The surface this antibody Fv covers on its target, an IDEAL domain-containing protein, is built from loops and strands. One loop presents an arginine among aromatic and aliphatic side chains, and a nearby strand adds more arginines, so a binder meets both greasy patches and positive charge.

Target sequence: MEFNELPGSGQVWLHMRQPSSTFLSIVTGRSGAAVSRRTPVLLTQLSVTGVRFMTYLRFPVDSSYKVNLHIAFREWEFGLLGRITMRQREDNMFMYACAIDPDPAIQQALAGAMLDLVRSADPDDRELQSIFWRISG

Starting Fv: VH: QVQLQESGPGLVKPSETLSLTCSVSGGSISNYHWTWIRQPPGKGLEWVGYIVDGEYASYNPSLKSRITISVAPSKNHFSLELTSMTAADTAVYYCAREDYKPSYALDYWGQGTLVTVSS VL: DIVMTQSPVSLPVTPGEPASISCNSSQSLQDGGGNNDLDWYLQKPGQSPKLMIYLVSNRYFGVPDRFSGSGSGTDFTLKISRVEAEDVGVYYCMQDSHFPYTFGPGTRVDIK

The two are predicted to dock like this:
Amino acid sequence: MEFNELPGSGQVWLHMRQPSSTFLSIVTGRSGAAVSRRTPVLLTQLSVTGVRFMTYLRFPVDSSYKVNLHIAFREWEFGLLGRITMRQREDNMFMYACAIDPDPAIQQALAGAMLDLVRSADPDDRELQSIFWRISG
Amino acid sequence: QVQLQESGPGLVKPSETLSLTCSVSGGSISNYHWTWIRQPPGKGLEWVGYIVDGEYASYNPSLKSRITISVAPSKNHFSLELTSMTAADTAVYYCAREDYKPSYALDYWGQGTLVTVSS
Amino acid sequence: DIVMTQSPVSLPVTPGEPASISCNSSQSLQDGGGNNDLDWYLQKPGQSPKLMIYLVSNRYFGVPDRFSGSGSGTDFTLKISRVEAEDVGVYYCMQDSHFPYTFGPGTRVDIK
Repeated sequence: MEFNELPGSGQVWLHMRQPSSTFLSIVTGRSGAAVSRRTPVLLTQLSVTGVRFMTYLRFPVDSSYKVNLHIAFREWEFGLLGRITMRQREDNMFMYACAIDPDPAIQQALAGAMLDLVRSADPDDRELQSIFWRISG
Repeated sequence: QVQLQESGPGLVKPSETLSLTCSVSGGSISNYHWTWIRQPPGKGLEWVGYIVDGEYASYNPSLKSRITISVAPSKNHFSLELTSMTAADTAVYYCAREDYKPSYALDYWGQGTLVTVSS
Repeated sequence: DIVMTQSPVSLPVTPGEPASISCNSSQSLQDGGGNNDLDWYLQKPGQSPKLMIYLVSNRYFGVPDRFSGSGSGTDFTLKISRVEAEDVGVYYCMQDSHFPYTFGPGTRVDIK
């Protein structure tokens, strides 16, 4: 399990190494209403506040729309509403950052899923244990 | 060899809706990104909007309330509707394709069709 | 919106001589990976635009090697090492780093 973190920031990003299934759909109306078909994307990183994913599709970075990300890994399944905040070329694909709309219940559920991923990794990893305690907070 | 061809009326009355179709041959409309671009006579190019892989249309904010871009996969067409036309919308309209190779540049263009807005 | 500017507006050239066209963006086009989504198109008289250069410096298939592109950030250049009669037309830069995507106003290249 690999992660990115700024010391003392409280934001932990887990690099997804477990098998996962992620689909993106476009939402242009009020939150929760998908207006496009789902398209598969590659989930690369997860935090309680954001998602990073890759796709060959070129989406605009613009505040006029939101995305719904349906993410499944292990026994967990999430529908996350957010907006694309960054696009970066990666070879023949794009990497996107998506900021997830604040929702305490969703953030708590995400933290639980991330703890499950960390606990299933190497229990002797002191850095992962530190991250575990911070997520548990 | 992929070819694109615009079709639609050359003359539109003020306040009416423009409807253009881009016919694609030599490739499938169900893939790639499909783009509309316009050029007022004697002027430069303006990006109008595109449809991402047939799933989501994204529009120039200057036109967003008046524009719809859609795909008809069974006919291998994509189309542009622009409502409430004015003289400022007089332009040559081009359709074009983006492919992830070569890195999403507009690699195939139609011949363009002149649309004039006059009474 | 990103404003693209080009200079010169008009560039009369003698066949066989070099030509250089500048393109500037109001914001950096460079992403976190160092890529700049800046392309060049040529519109010959009476024709639709054609892709010449993509991602700053890559020649599109079939484009002669007398065309080259360079630049990063906000400043980009298209060069023609030896202008030929067939190179006449209007050259446009286009950015697709920042939505909405925008073209430069064009540089007209003509034979003197």

Every structure and binding effect described here is a computational prediction rather than a measurement. Residues are numbered sequentially along each chain, with no antibody numbering scheme.

At the start, the heavy chain mainly covers the target loop from Tyr56 to Pro60, while the light chain holds the target strand from Arg87 to Arg89. Both reach target Arg58. Each step edits the best design so far, the incumbent, and is compared with it.

Step 1, heavy-chain Tyr104→Phe / light-chain Asn35→Gly, is predicted to be strongly unfavorable for binding. In CDR-H3, heavy-chain Tyr104 lies against target Tyr56, Arg58 and Phe94 and hydrogen-bonds to the backbone of that tyrosine. Light-chain Asn35, in CDR-L1, rests on target Arg89. The edits remove a hydroxyl and a whole side chain, but the variant has no reliable pose to show which matters.

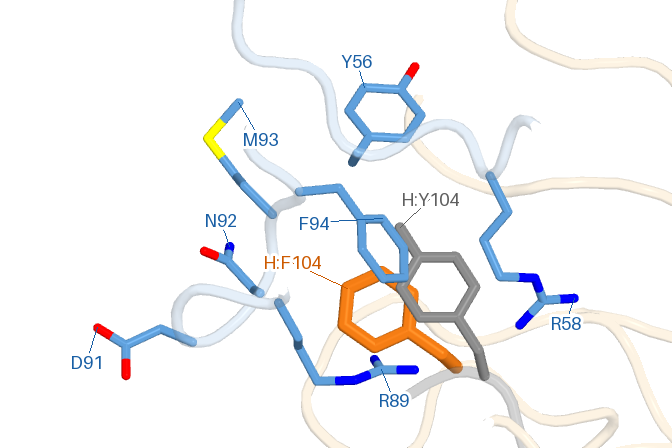
Heavy-chain Tyr104→Phe near target Tyr56, Arg58 and Phe94, with the old side chain gray, the new one orange and target residues blue. Here and below, any dashes link polar atoms that lie close in one sampled model; the description keeps to bonds found in a majority of the models.

In step 2, heavy-chain Val52→Glu / light-chain Gly33→Tyr sharply lowers predicted affinity relative to the incumbent. Heavy-chain Val52, in CDR-H2, sits on target Leu57 and Phe59, where burying a carboxylate would probably be costly. Light-chain Gly33, in CDR-L1, only grazes target Gln88, and a large ring may not fit there. The new complex is too uncertain to check either idea.

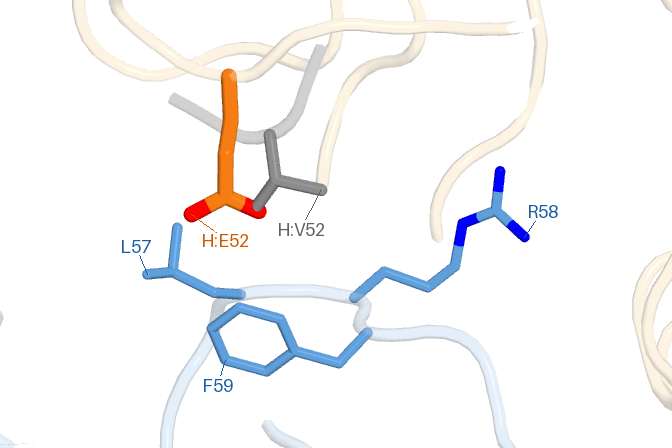
Heavy-chain Val52→Glu, overlaid on the incumbent's pose beside target Leu57, Arg58 and Phe59.

After step 3, heavy-chain His33→Trp / light-chain Asp31→Asn, the modelled interface is plausibly much less stable. Both original residues hydrogen-bond to target backbone: the CDR-H1 histidine at Arg58, while touching Leu57, and the CDR-L1 aspartate at Arg89, while touching Gln88. Extra bulk or a lost charge could upset such geometry, though no dependable pose emerges.

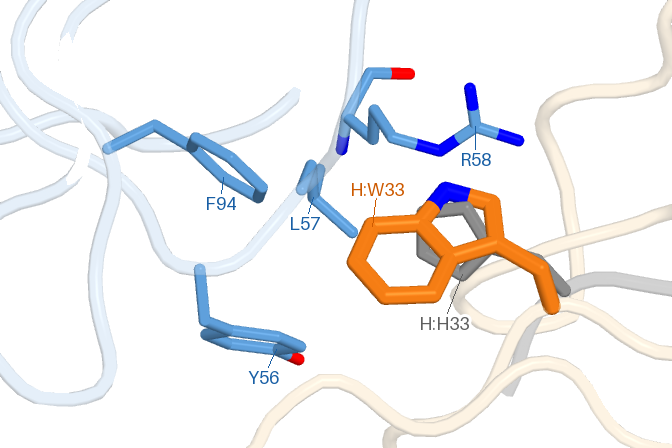
Heavy-chain His33→Trp with target Tyr56, Leu57, Arg58 and Phe94.

Step 4, heavy-chain Tyr56→Pro / light-chain Phe99→Met, is computed to be very unfavorable for binding. The CDR-H2 tyrosine covers target Ile26 and Tyr65, and the CDR-L3 phenylalanine covers target Pro60 and Asp62. The variant cannot be placed with confidence, perhaps because both flat rings are gone or because proline distorts its loop.

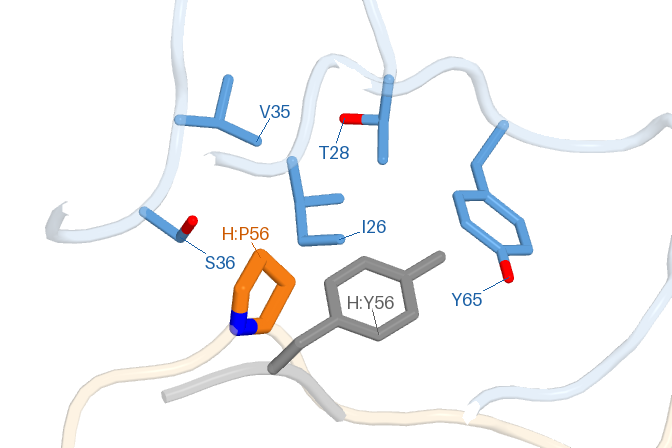
Heavy-chain Tyr56→Pro, overlaid on the incumbent's pose near target Ile26, Thr28 and Tyr65.

In step 5, heavy-chain Tyr50→Asp / light-chain Leu55→Thr keeps predicted affinity near the incumbent's. Heavy-chain position 50, in CDR-H2, trades a hydrogen bond to the target Arg58 backbone and contact with target Pro60 for a salt bridge to that arginine. In CDR-L2, the shorter threonine hardly reaches target Arg89, which leucine leaned on. Gains and losses here and nearby seem to cancel, and the starting design stays.

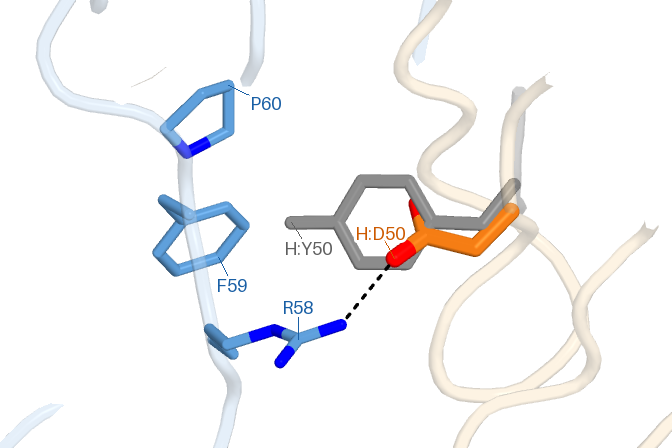
Heavy-chain Tyr50→Asp with target Arg58, Phe59 and Pro60.

Step 6, heavy-chain His33→Ser / heavy-chain Tyr56→Lys, leaves an interface expected to be far less stable. Serine is probably too short to reproduce histidine's hold on target Leu57 and Arg58, and lysine brings a charge to where a ring met target Ile26 and Tyr65. Without a trustworthy pose, both explanations remain inferences.

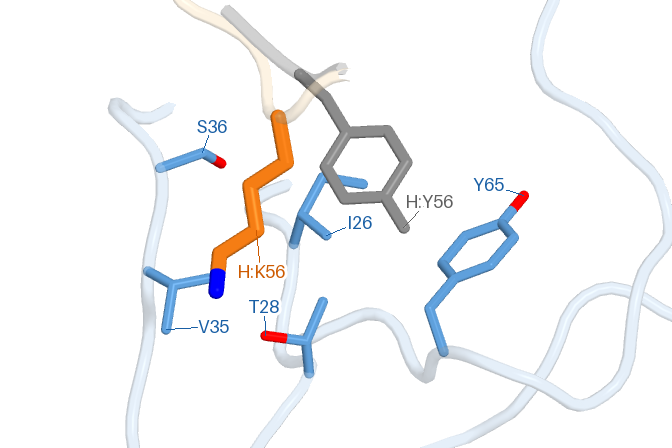
Heavy-chain Tyr56→Lys, overlaid on the incumbent's pose near target Ile26 and Tyr65.

Step 7, heavy-chain His33→Trp / heavy-chain Tyr104→Ile, is strongly unfavorable for predicted binding. Both edits replace residues that hydrogen-bond to the backbone of the same target loop, at Arg58 and Tyr56 respectively, and no clear binding mode results. Tryptophan has now fared badly with different partners, which casts suspicion on it without isolating it.

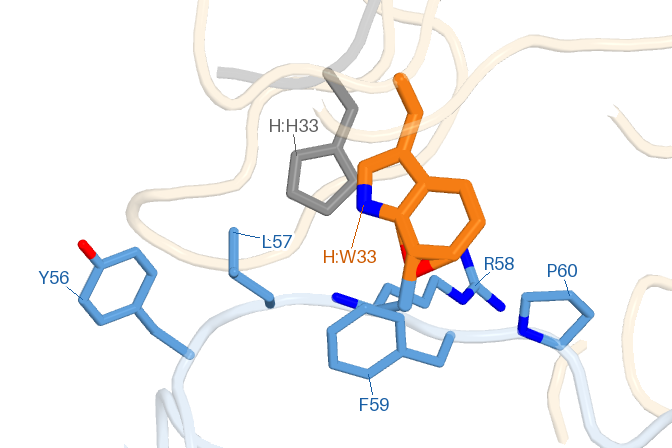
Heavy-chain His33→Trp beside the target loop from Tyr56 to Pro60.

In step 8, heavy-chain His33→Phe / light-chain Leu55→Tyr drops computed affinity far below the incumbent's. Phenylalanine keeps a ring for target Leu57 but has no side-chain nitrogen to bond with the target Arg58 backbone. Tyrosine adds bulk beside target Arg89. The pose is unresolved, so either could be responsible.

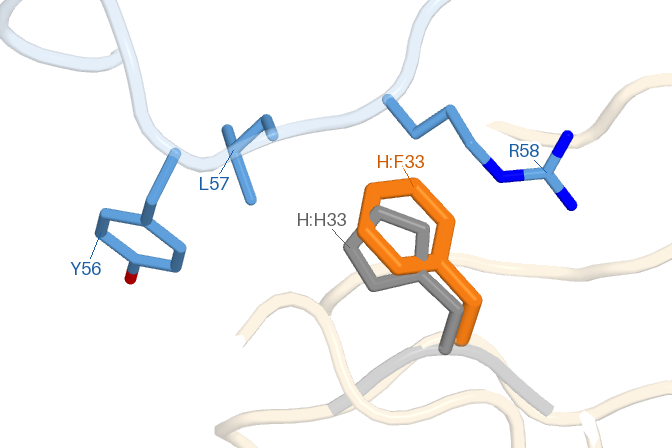
Heavy-chain His33→Phe, overlaid on the incumbent's pose with target Tyr56, Leu57 and Arg58.

After step 9, light-chain Ser97→Pro / light-chain Phe99→Ile, the modelled interface is plausibly much less stable. The serine only brushes target Arg87, but its neighbor, light-chain Asp96, engages both target Arg58 and Arg87. Proline might bend CDR-L3 out of position, while isoleucine removes the ring over target Pro60. No reliable structure separates these possibilities.

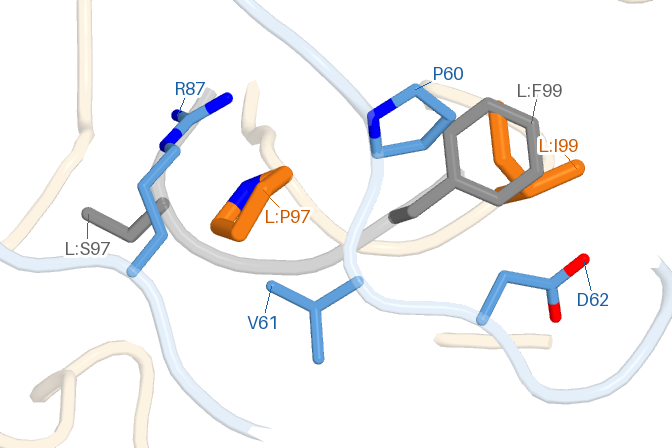
Light-chain Ser97→Pro / light-chain Phe99→Ile with target Pro60, Asp62 and Arg87.

Step 10, heavy-chain Asp53→Glu / light-chain Leu55→Tyr, is predicted to be unfavorable for binding. The CDR-H2 aspartate touches target Leu57, whereas the longer glutamate finds no lasting partner. Tyrosine still lies against target Arg89. Elsewhere, heavy-chain Val52 loses target Phe59 and heavy-chain Ser103 loses its backbone hydrogen bond to target Arg89, suggesting a looser fit overall.

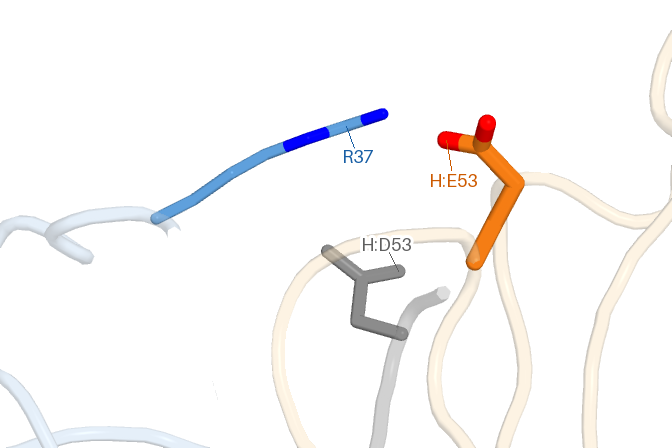
Heavy-chain Asp53→Glu near target Arg37, with the incumbent overlaid on the new pose.

In step 11, heavy-chain His33→Phe / heavy-chain Tyr104→Leu greatly lowers expected affinity against the incumbent. Neither new side chain can hydrogen-bond to the target backbone at Arg58 or Tyr56, and the complex is left poorly defined. Hydrophobic character alone seems insufficient for this loop.

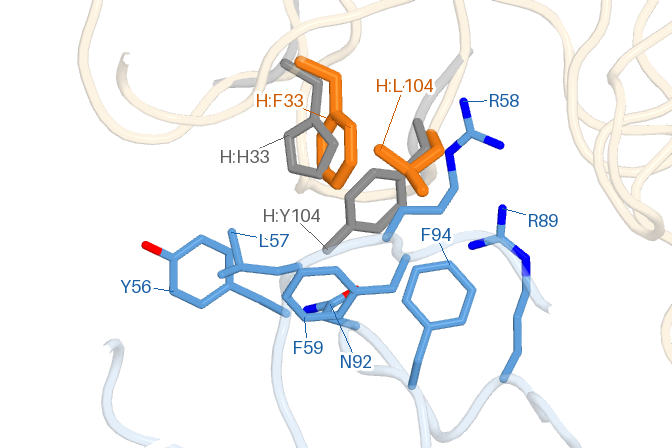
Heavy-chain His33→Phe / heavy-chain Tyr104→Leu, overlaid on the incumbent's pose near target Tyr56, Arg58 and Phe94.

Step 12, heavy-chain Tyr104→Phe / light-chain Phe99→Tyr, gives an interface computed to be far less stable. One hydroxyl disappears near target Tyr56, and another appears on the ring that met target Pro60 and Asp62. No convincing pose results, and the old contacts do not readily explain so large an effect from such conservative edits.

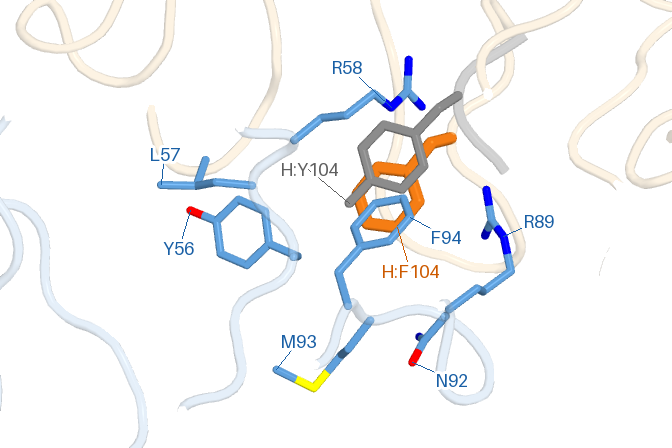
Heavy-chain Tyr104→Phe with target Tyr56, Arg58, Asn92 and Phe94.

Step 13, heavy-chain Tyr104→Val / light-chain Gly33→Ser, is predicted to be favorable for binding. Where glycine merely skimmed target Gln88, serine hydrogen-bonds to target Gln88, Glu90 and the Arg89 backbone, a good match for this polar strand. Valine gives up the tyrosine's contacts, but heavy-chain Lys101, Pro102 and Ser103 now settle on target Tyr56, Asn92 and Phe94 respectively. A smaller residue may let CDR-H3 reseat, or the serine may outweigh a loss there. Both edits carry forward in the new incumbent.

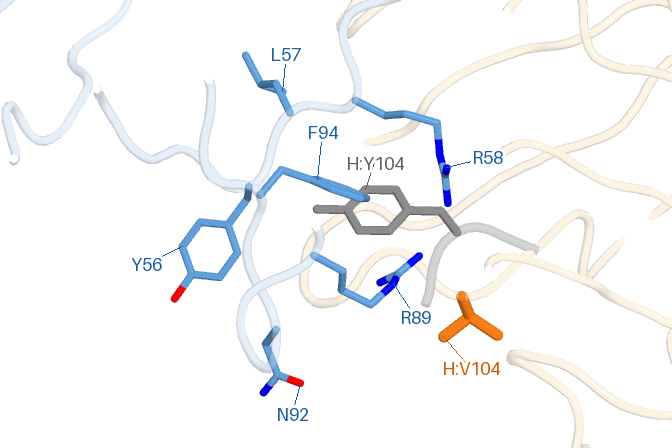
Heavy-chain Tyr104→Val with target Tyr56, Arg58, Asn92 and Phe94.

In step 14, heavy-chain Pro102→Tyr / light-chain Phe99→Asn sharply lowers predicted affinity from that new baseline. The proline touches target Asn92 and may help shape CDR-H3, while asparagine offers little of the nonpolar surface that phenylalanine gave target Pro60. The variant's placement is too uncertain to say more.

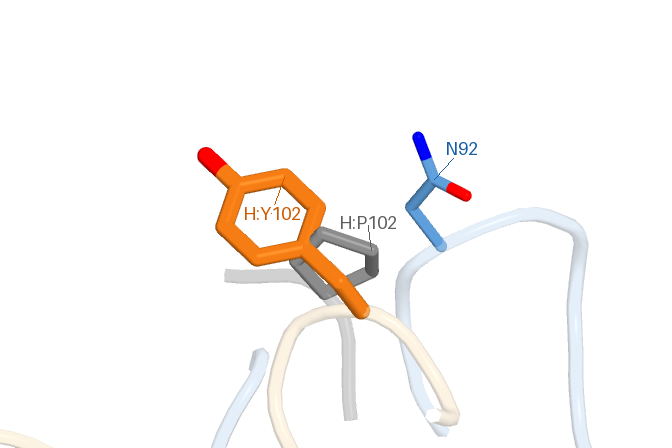
Heavy-chain Pro102→Tyr, overlaid on the incumbent's pose beside target Asn92.

After step 15, heavy-chain Tyr50→Asp / light-chain Leu55→Ile, the modelled interface is plausibly about as stable as before. Isoleucine preserves the contact with target Arg89. Aspartate loses the tyrosine's hydrogen bond to the target Arg58 backbone and this time makes no persistent contact, so that bond appears dispensable. Neither edit is kept.

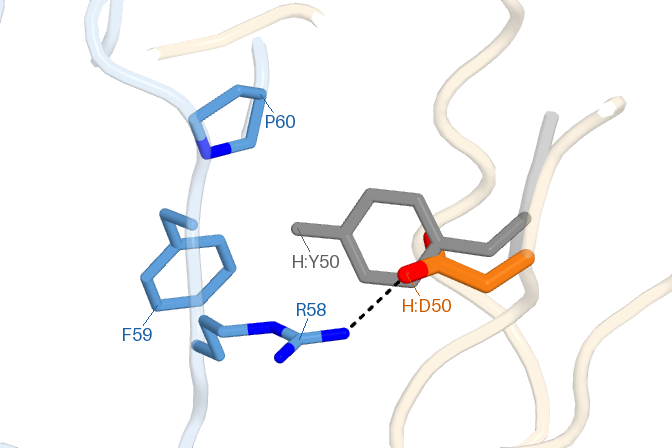
Heavy-chain Tyr50→Asp near target Arg58, Phe59 and Pro60.

Step 16, light-chain Leu55→Ile / light-chain Tyr101→Leu, is computed to be strongly unfavorable for binding. Isoleucine again reaches target Arg89, but the new CDR-L3 leucine cannot make the tyrosine's hydrogen bond to target Arg87. Heavy-chain Val52 and Pro102 also lose target Leu57 and Asn92. Since isoleucine was tolerated in the previous pairing, the missing tyrosine is the likelier cause.

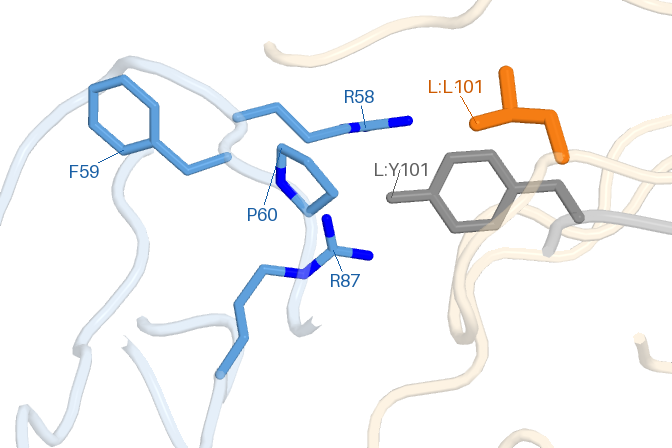
Light-chain Tyr101→Leu with target Arg58, Pro60 and Arg87.

In step 17, heavy-chain Tyr50→Asp / heavy-chain Glu55→Leu raises predicted affinity far above the incumbent's. In CDR-H2, leucine gives up the glutamate's salt bridge to target Arg37 but still lies along that residue and also reaches target Thr39 and Phe59. Heavy-chain Asp53 gains a backbone hydrogen bond to target Arg37, while the new aspartate again has no stable partner. Given step 15, the leucine's broader nonpolar contact is the likelier source of the gain, although it is never tested alone. Both edits are kept.

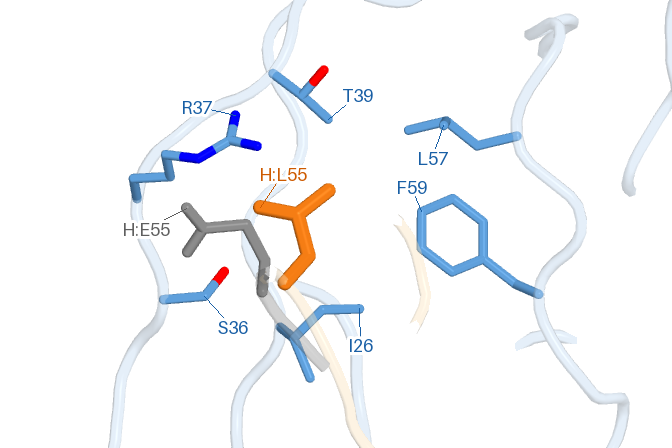
Heavy-chain Glu55→Leu with target Arg37, Thr39 and Phe59.

The best design overall is therefore heavy-chain Tyr50→Asp / Glu55→Leu / Tyr104→Val with light-chain Gly33→Ser. It is predicted to bind far better than the start, and its interface is modelled with confidence.

Final Fv: VH: QVQLQESGPGLVKPSETLSLTCSVSGGSISNYHWTWIRQPPGKGLEWVGDIVDGLYASYNPSLKSRITISVAPSKNHFSLELTSMTAADTAVYYCAREDYKPSVALDYWGQGTLVTVSS VL: DIVMTQSPVSLPVTPGEPASISCNSSQSLQDGSGNNDLDWYLQKPGQSPKLMIYLVSNRYFGVPDRFSGSGSGTDFTLKISRVEAEDVGVYYCMQDSHFPYTFGPGTRVDIK

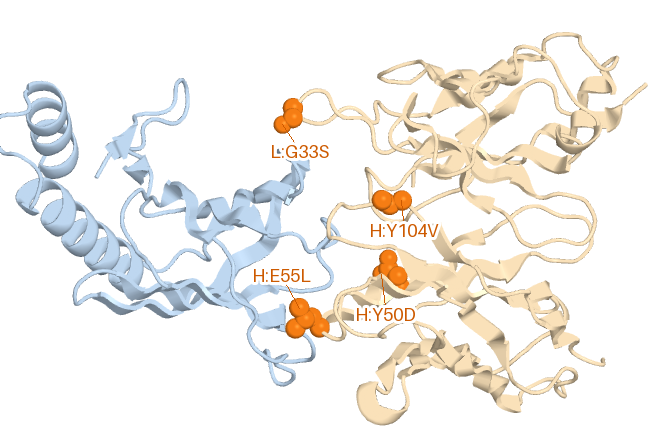
The final complex, with the target pale blue, the binder pale orange and side chains that differ from the start as orange spheres.

Against this target, the predictions favor acidic and hydrogen-bonding partners for the central arginines. Heavy-chain Glu98 and light-chain Asp96 pair with target Arg58, light-chain Asp37 pairs with target Arg87 and Arg89, and light-chain Tyr101 bonds to target Arg87. Along the same strand, short polar side chains such as light-chain Asp31 and Ser33 suit target Gln88 and the Arg89 backbone.

Around that polar center, they favor nonpolar contact: heavy-chain Val52 and Leu55 over the patch of target Leu57, Phe59 and Thr39, heavy-chain Tyr56 on target Ile26 and Tyr65, and light-chain Phe99 on target Pro60. Heavy-chain position 50 tolerates aspartate, and light-chain position 55 tolerates isoleucine or threonine. Valine is the only replacement at heavy-chain position 104 to appear in an improvement, and only alongside light-chain Ser33.

The predictions argue against replacing heavy-chain His33, heavy-chain Tyr56, light-chain Phe99 or light-chain Tyr101, and against putting a charge at heavy-chain position 52. Every step that does so fares far worse, though each includes a second edit that may share the blame.